Engineer: The target is large ribosomal subunit protein uL23 from the PVC group, and the binder is an antibody Fv.

Target sequence: MKKDPYKVIENIVLTEKVVRMSERENKYVFRVHPRANKHDIKRAVEEIFGVTVLAVNTMRRKGKPKRERMINYGRTAAWKRAIVTLKEGEKIEIA

Starting design: VH: EVKLEESGGGLVQPGGSMKLSCVASGFYYGISAINWVRQSPEKGLDWVAEIIFSENIEVTHYAESVKGRFTISRDDSKNSVYLQMNNLRPEDTGIYYCTPHRSYFEYWGQGTLVTVSA VL: DVVMTQTPLSLPVSLGDQASISCRSSQSLVYSDGYTYLHWFLQKPGQSPKLLIYKVSNRASGVPERFSGSGSGTDFTLKISRVEAEDLGVYFCSQHYRNSWTFGGGTKLEIK

The predicted pose of the binder on its target:
């Protein structure tokens, strides 16, 4: 099964820490499919955003507890976080 | 099933403005992209602009020939992408298609005709 | 920008013939990620373009095996082993890299 880059990269993570990382170190944090490996992520980011990726570091994240109307229904799906380092002089402009 | 529907084309004089709409449905969740591509007999197919978006991302790109004149934007409440075209020139004449992301543009809309003529 | 040149501009054929369409880029399309973003589309009369082949040689969903793509560097070819009536129309190649997306001028496949 070919890996659609738009299914590999699920979203960007935007926290104050991540925004500073982008400004200082040209690193970006993405939520990615848990089965995506570093090569899948590199290719997807390069294809979607037209940038050069130098490094990818991944970490698996467990889902959050589901809390619906005072009942805990287990957890949301596991996901993977990827820290992606771009080539110097290149950036992803985030609105 | 992915569906794309363009509208807003018509006749406009040089120097005028026009806004195209693309209503898009059936896209997979996560990051999505919509492109505008135009087609004319003189120039063939010609990429115009791209918007890449998700809940947290909105990134836009433009062909050099339209930078400063065209703006691509999005309205999530209407599942719509827009192309605002200002300072139109005769060479902007063509059928304007909206289409998904660059690598998997299997789904093109039917197109909307833009004619820029004195 | 990368210029894509297609030949021939018109290709008359009889049904059942083989057909071969050439696409040449003004610069190498070999990129550091190991992929070449060279694609082929068919536009049938009165319709929008539809993807046939992506990344040089991969057939899109529902595309018959009689379509094949090949090439590398600057020279690329689309072949149709046995032309059928449903294959008639205009064929376009395209490339993209970063924020550059450019198209060939098209090849009209038509009946002799």
């Amino acid at each position: 099964m070919k890996k659609d880059p738009y299914k590999v990269i699920e979203n960007i993570v935007l926290t104050e820490k991540v925004v500073r990382m982008s400004e200082r170190e040209n690193k970006y944090v993405f939520r990615v499919h848990p089965r995506a490996n570093k090569h899948d992520i590199k290719r997807a980011v390069e294809e979607i955003f037209g940038v050069t990726v130098l490094a990818v570091n991944t970490m698996r994240r467990k889902g959050k507890p589901k809390r619906e109307r005072m009942i805990n229904y287990g957890r949301t799906a596991a996901w993977k976080r990827a820290i992606v380092t771009l080539k110097e002089g290149e950036k992803i402009e985030i609105a | 099933e992915v569906k794309l529907e363009e509208s807003g084309g018509g006749l406009v004089q040089p120097g005028g403005s026009m806004k195209l709409s693309c209503v898009a449905s059936g896209f997979y969740y996560g990051i999505s992209a919509i492109n505008w591509v135009r087609q004319s007999p003189e120039k063939g197919l010609d990429w115009v602009a791209e918007i890449i978006f998700s809940e947290n991302i909105e990134v836009t790109h433009y062909a050099e020939s339209v930078k400063g004149r065209f703006t691509i934007s999005r309205d999530d409440s209407k599942n719509s992408v827009y192309l605002q075209m200002n300072n139109l020139r005769p060479e902007d004449t063509g059928i304007y298609y909206c289409t998904p992301h660059r690598s998997y543009f299997e789904y093109w809309g039917q197109g909307t005709l833009v004619t820029v003529s004195a | 920008d990368v210029v894509m040149t297609q030949t021939p501009l018109s290709l008359p054929v009889s049904l059942g013939d083989q057909a071969s369409i050439s696409c040449r880029s003004s610069q190498s399309l070999v990129y550091s990620d190991g992929y070449t973003y060279l694609h082929w589309f068919l536009q049938k009369p009165g319709q929008s373009p539809k993807l046939l082949i992506y990344k040089v040689s991969n057939r899109a969903s529902g595309v018959p095996e009689r379509f094949s793509g090949s090439g590398s560097g600057t020279d690329f070819t689309l072949k149709i082993s046995r032309v059928e009536a449903e294959d008639l129309g205009v064929y376009f190649c395209s490339q993209h890299y970063r924020n550059s997306w450019t198209f060939g001028g098209g090849t009209k496949l038509e009946i002799k």

How does this design sit on the target?

Analyst: Every structure and binding effect here is a computed prediction, not a measurement. HC and LC are the binder's heavy and light chains, each numbered sequentially.

HC Ile31, Ala33 and His101 gather around target Tyr6, while HC Ile52 and Ile57 cover the hydrophobic patch of target Ile12, Ile48 and Phe49. In CDR-H3, HC Tyr104 rests against target Asp4 and Pro5, and HC Ser103 hydrogen-bonds to target Glu47. LC Tyr35 and Tyr37 lie along a helix at target Arg43 and Glu47, and LC Arg98 reaches target Gly50 and Thr52. This design is our first reference, meaning the best so far, on which each trial builds.

Engineer: What happens to affinity when HC Tyr29Ser and HC Arg102Glu are introduced together?

Analyst: Predicted affinity rises, and both substitutions enter the reference. HC position 29 has no lasting target contact with either side chain. HC Arg102 only grazes target Tyr6 and Glu47, whereas the glutamate settles against Tyr6. The shorter side chain may fit better beside that ring, but neither substitution can take the credit alone.

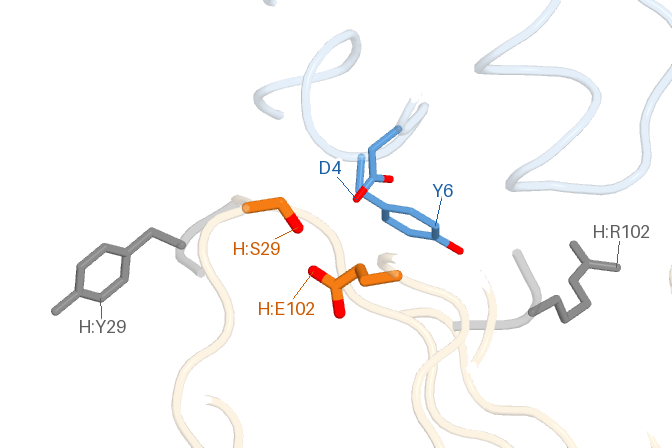
HC Arg102Glu and Tyr29Ser with target Asp4 and Tyr6, the old binder overlaid on the new pose, with old side chains gray, new ones orange and target residues blue. These views use one predicted model apiece and draw its polar contacts as dashes; the description keeps to bonds found in a majority of the models.

Engineer: Is binding diminished in the HC Ile31Lys variant?

Analyst: Yes, predicted binding is greatly diminished, so the reference stays. HC Ile31, in CDR-H1, nestles against target Tyr6, Asn11 and Phe49. The variant cannot be placed reliably, so its contacts are unknown. A charged amine is plausibly a poor match for that largely aromatic site.

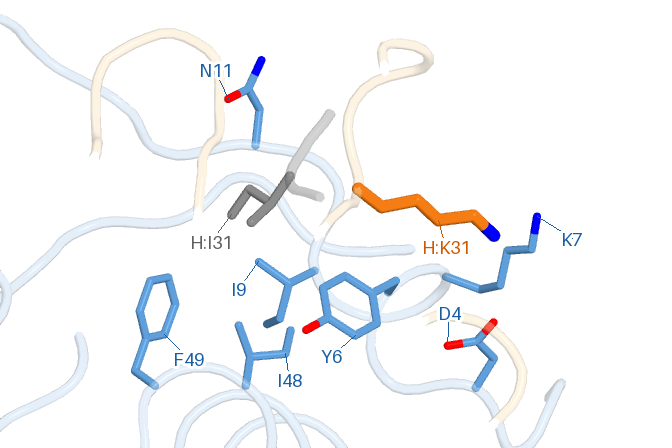
HC Ile31Lys overlaid on the earlier pose, with target residues including Tyr6, Asn11 and Phe49.

Engineer: Does HC His101Ser strengthen the binder's hold?

Analyst: No, modelled binding stays roughly where it was, and histidine is kept. HC His101 hydrogen-bonds to target Tyr6 and touches both Tyr6 and Glu47; serine still touches Tyr6 but loses the rest. Around target Glu47, LC Tyr37 gains a hydrogen bond, the like-charged LC Asp33 comes close, and HC Tyr104 loses its packing. These changes may roughly cancel.

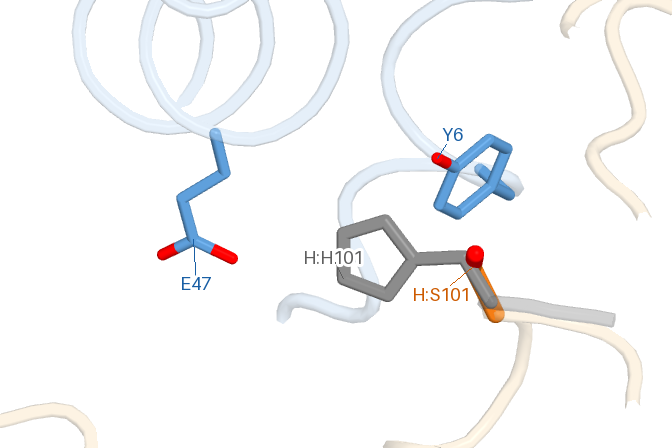
HC His101Ser with target Tyr6 and Glu47.

Engineer: What happens to affinity with HC Tyr104Thr?

Analyst: It is predicted to fall sharply, so tyrosine stays. HC Tyr104 lies against target Pro5 and Glu47 and hydrogen-bonds to the latter. Threonine also has a hydroxyl, but probably lacks the reach and broad surface to span both residues. That is tentative, because the variant has no trustworthy pose.

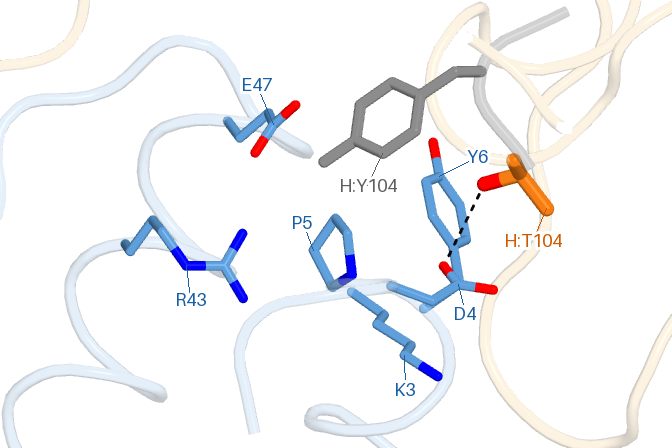
HC Tyr104Thr with target residues including Asp4, Pro5 and Glu47.

Engineer: Is binding diminished in the LC His96Arg variant?

Analyst: No, it is predicted to be enhanced, and the substitution joins the reference. Neither histidine nor arginine at this CDR-L3 position keeps a contact with the target, so the contacts do not explain the gain. An effect on loop shape or overall charge is possible.

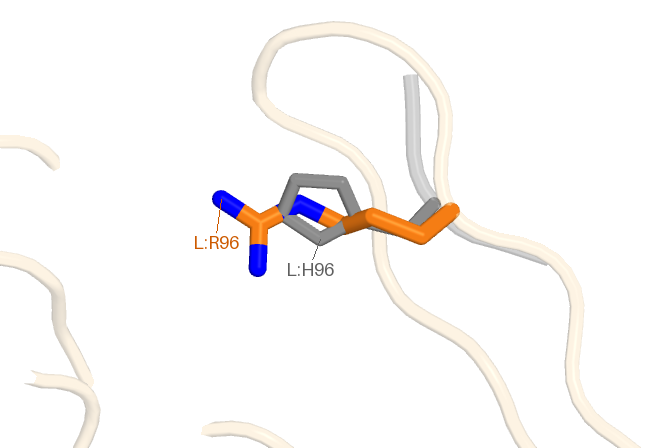
LC His96Arg, with no target residue near enough to be drawn.

Engineer: On this reference, does HC His101Ser strengthen the hold?

Analyst: No, computed binding gets weaker, and histidine remains. Serine again gives up the hydrogen bond to target Tyr6 and the contact with target Glu47. This time nothing is gained elsewhere, which may be why the same loss now has a cost.

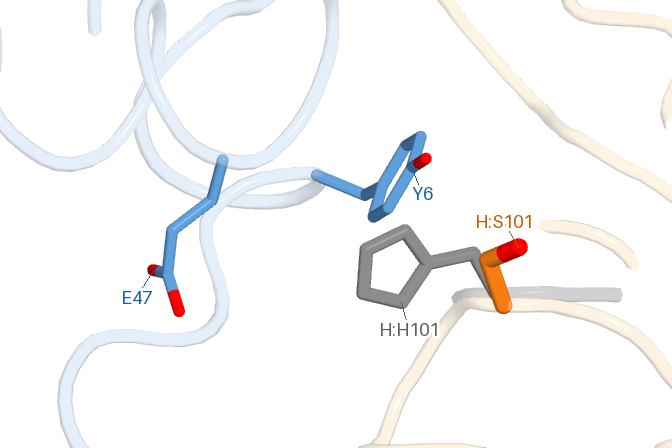
HC His101Ser beside target Tyr6 and Glu47.

Engineer: What happens to affinity when HC Ser103Thr and LC Arg98Tyr go in together?

Analyst: Predicted affinity falls steeply, and neither is kept. HC Ser103 has a backbone hydrogen bond with target Asp4, while threonine has no persistent contact. LC Arg98 touches target Gly50 and forms a salt bridge with target Glu90; tyrosine lies against target Phe49 and Gly50 but cannot pair charges. Other contacts shift too, with HC Tyr104 leaving target Pro5. Either lost polar interaction could matter, and this trial cannot separate them.

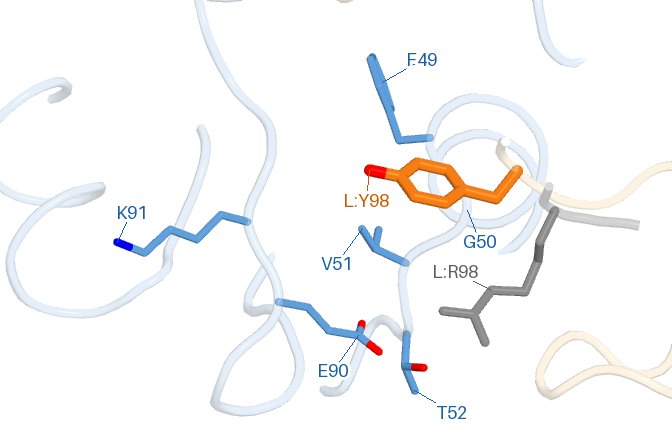
LC Arg98Tyr with target residues including Phe49, Gly50 and Glu90.

Engineer: Is binding diminished with HC Ile31Val?

Analyst: Yes, heavily so in the prediction, and isoleucine stays. In this reference it reaches target Asn11, Phe30 and Phe49, whereas valine meets target Tyr6 and Ile9. HC His101 also loses target Glu47, and HC Tyr104 loses target Pro5. Valine is only one carbon smaller, so together with the lysine result this suggests the site needs a particular size and shape as well as hydrophobicity.

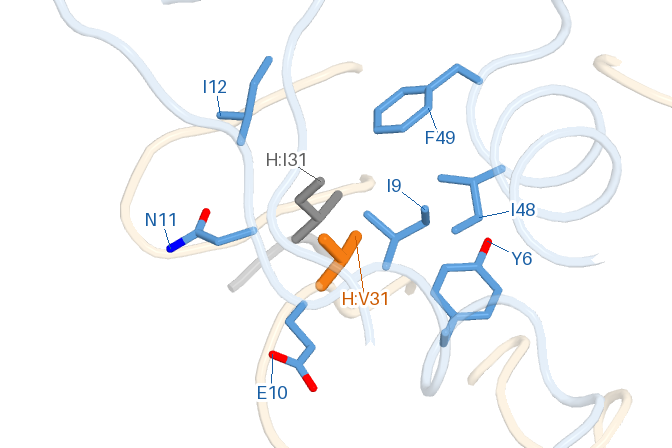
HC Ile31Val with target residues including Tyr6, Ile9, Asn11 and Phe49.

Engineer: Does HC Ser32Tyr strengthen the binder's grip?

Analyst: No, modelled binding gets much weaker, and serine is retained. Both side chains only brush target Tyr6, so the ring adds little. Although HC Ile31 picks up target Ile9, it loses target Phe49, while HC Tyr28 leaves target Lys7 and HC Glu102 leaves target Tyr6. The extra bulk seems to displace its neighbours.

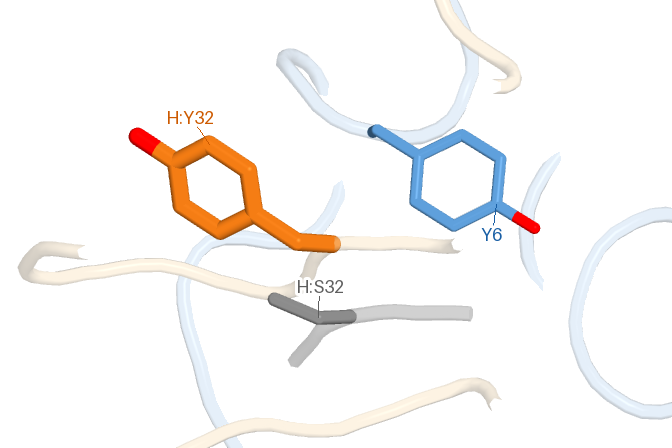
HC Ser32Tyr with target Tyr6.

Engineer: What happens to affinity with LC Arg98Gln?

Analyst: Computed affinity drops a long way, so arginine stays. Glutamine preserves the contact with target Gly50 but, being neutral, loses the salt bridge to target Glu90. With no other substitution involved, this points to the positive charge as valuable here.

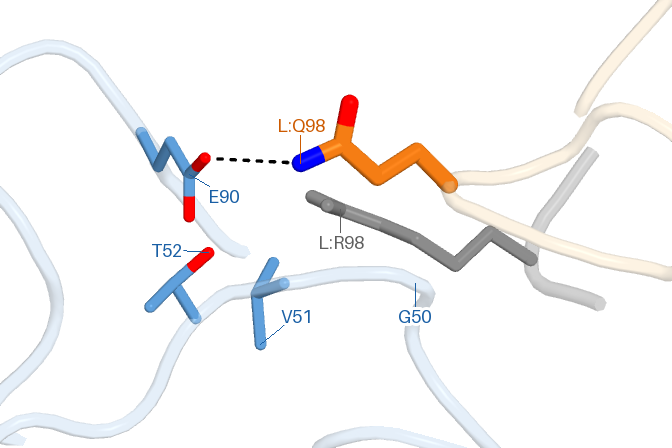
LC Arg98Gln with target Gly50, Val51, Thr52 and Glu90.

Engineer: Is binding diminished in the variant with HC His101Trp and LC Arg98Tyr?

Analyst: Yes, predicted binding is diminished, and the reference is unchanged. Tryptophan adds target Pro5 to the histidine's contacts but loses the hydrogen bond to target Tyr6. Tyrosine spreads over target Ile48, Phe49 and Gly50 without the Glu90 salt bridge. Meanwhile HC Ile31, Ile52 and Glu102 lose target Phe49, Ile48 and Tyr6, respectively. Added aromatic surface apparently fails to repay these losses, though each substitution's share is unknown.

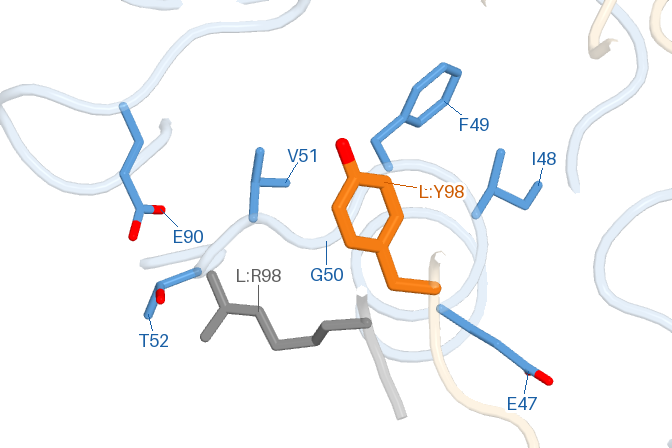
LC Arg98Tyr with target residues including Ile48, Phe49, Gly50 and Glu90.

Engineer: Does LC Tyr37Leu strengthen the hold on the target?

Analyst: Yes, it strengthens predicted binding and is carried forward. Leucine leans on target Glu47 as tyrosine does, and the gains appear elsewhere in CDR-L1: LC Tyr31 meets target Glu46, LC Ser32 hydrogen-bonds to target Lys42, and LC Tyr35 hydrogen-bonds to target Glu46. HC Tyr28, Ile31 and His101 give up target Lys7, Phe49 and Glu47, respectively. A smaller side chain may let the loop settle along the helix, outweighing those losses.

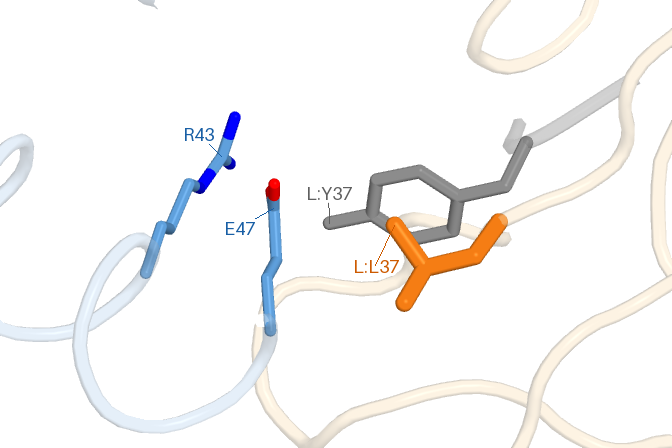
LC Tyr37Leu with target Arg43 and Glu47.

Engineer: What happens to affinity when LC Leu37Gly is introduced?

Analyst: Modelled affinity falls, so leucine stays. Glycine loses the contact with target Glu47, and LC Tyr35 loses its hydrogen bond to target Glu46. LC Arg98 gains a hold on target Gly50, and LC Lys55 no longer sits near the like-charged target Arg43, but these do not make up the difference. With leucine ahead of both tyrosine and glycine, a mid-sized side chain seems to support the loop best.

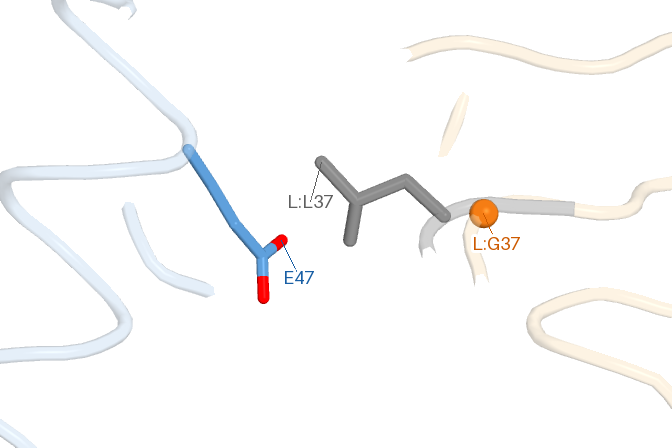
LC Leu37Gly with target Glu47.

Engineer: With LC Leu37 in place, is binding diminished by HC His101Ser?

Analyst: No, predicted binding is about the same, and the reference keeps histidine. Serine still touches target Tyr6 without the hydrogen bond, and HC Tyr104 loses its packing against target Glu47. In exchange, LC Arg98 hydrogen-bonds to the target backbone at Gly50, and LC Asn99 does so at Ile48 and Gly50. Serine thus appears tolerable when new bonds form elsewhere.

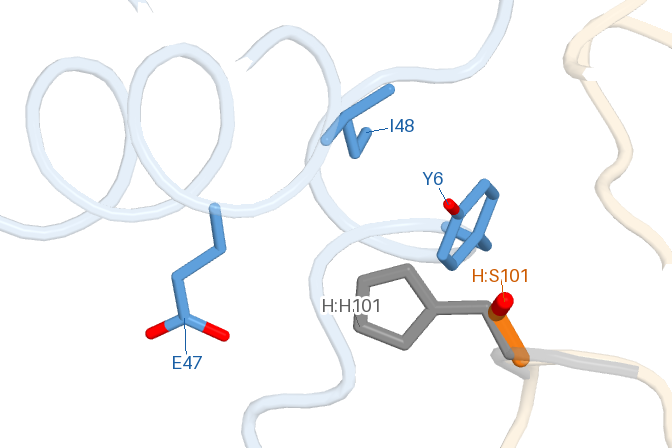
HC His101Ser with target Tyr6, Glu47 and Ile48.

Engineer: Do HC Ala33Thr and HC Ile52Val together strengthen the hold?

Analyst: No, binding is predicted to be far weaker, and neither is kept. Threonine touches target Tyr6 as alanine does. HC Ile52 covers target Ile48 and Phe49, but valine only skims Ile48. HC Gly30 loses its backbone hydrogen bond with target Glu10 and HC Tyr104 leaves target Pro5, despite gains such as a hydrogen bond from HC Ser54 to target Asn11. Crowding at HC position 33, poorer coverage at 52, or both could be responsible.

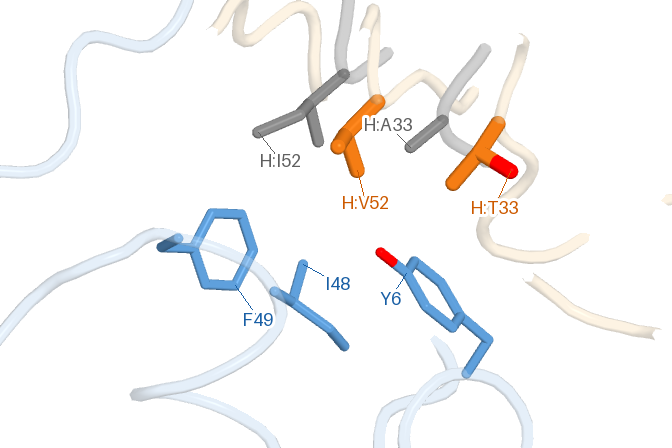
HC Ile52Val and Ala33Thr with target Tyr6, Ile48 and Phe49.

Engineer: Which design comes out best overall?

Analyst: The one carrying HC Tyr29Ser, HC Arg102Glu, LC His96Arg and LC Tyr37Leu. It is predicted to bind far better than the start, and its interface is modelled with confidence.

Final design: VH: EVKLEESGGGLVQPGGSMKLSCVASGFYSGISAINWVRQSPEKGLDWVAEIIFSENIEVTHYAESVKGRFTISRDDSKNSVYLQMNNLRPEDTGIYYCTPHESYFEYWGQGTLVTVSA VL: DVVMTQTPLSLPVSLGDQASISCRSSQSLVYSDGYTLLHWFLQKPGQSPKLLIYKVSNRASGVPERFSGSGSGTDFTLKISRVEAEDLGVYFCSQRYRNSWTFGGGTKLEIK

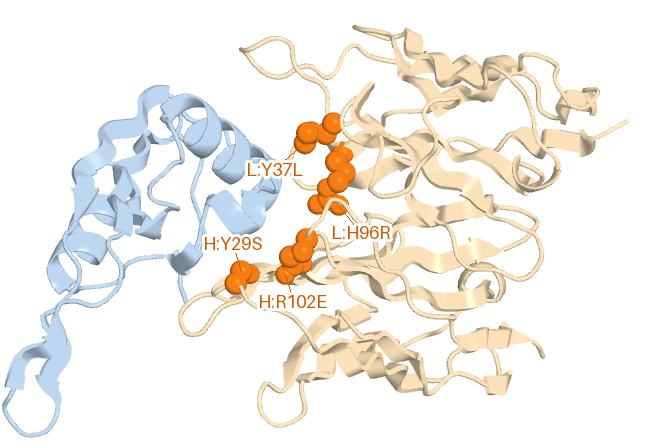
The whole final complex, with the target pale blue, the binder pale orange and side chains that differ from the start as orange spheres.

Engineer: What does this target want from a binder?

Analyst: The predictions favor a close hydrophobic fit around target Tyr6, Asn11, Ile48 and Phe49. That means isoleucine at HC 31 and a small neighbour at HC 32, with HC Ala33 and Ile52 supported only as a pair. They favor tyrosine at HC 104 to span target Pro5 and Glu47, and arginine at LC 98 to pair with target Glu90. A mid-sized leucine suits LC 37, where it accompanies CDR-L1 hydrogen bonds to target Lys42 and Glu46.

Histidine is the safer choice at HC 101, since serine at best matches it. HC Glu102 beside target Tyr6 is favored in company with HC Ser29, and LC Arg96 helps without a steady contact.

The predictions argue against lysine or a shorter side chain at HC 31, bulk at HC 32, threonine at HC 104, glycine at LC 37, and giving up the charge at LC 98.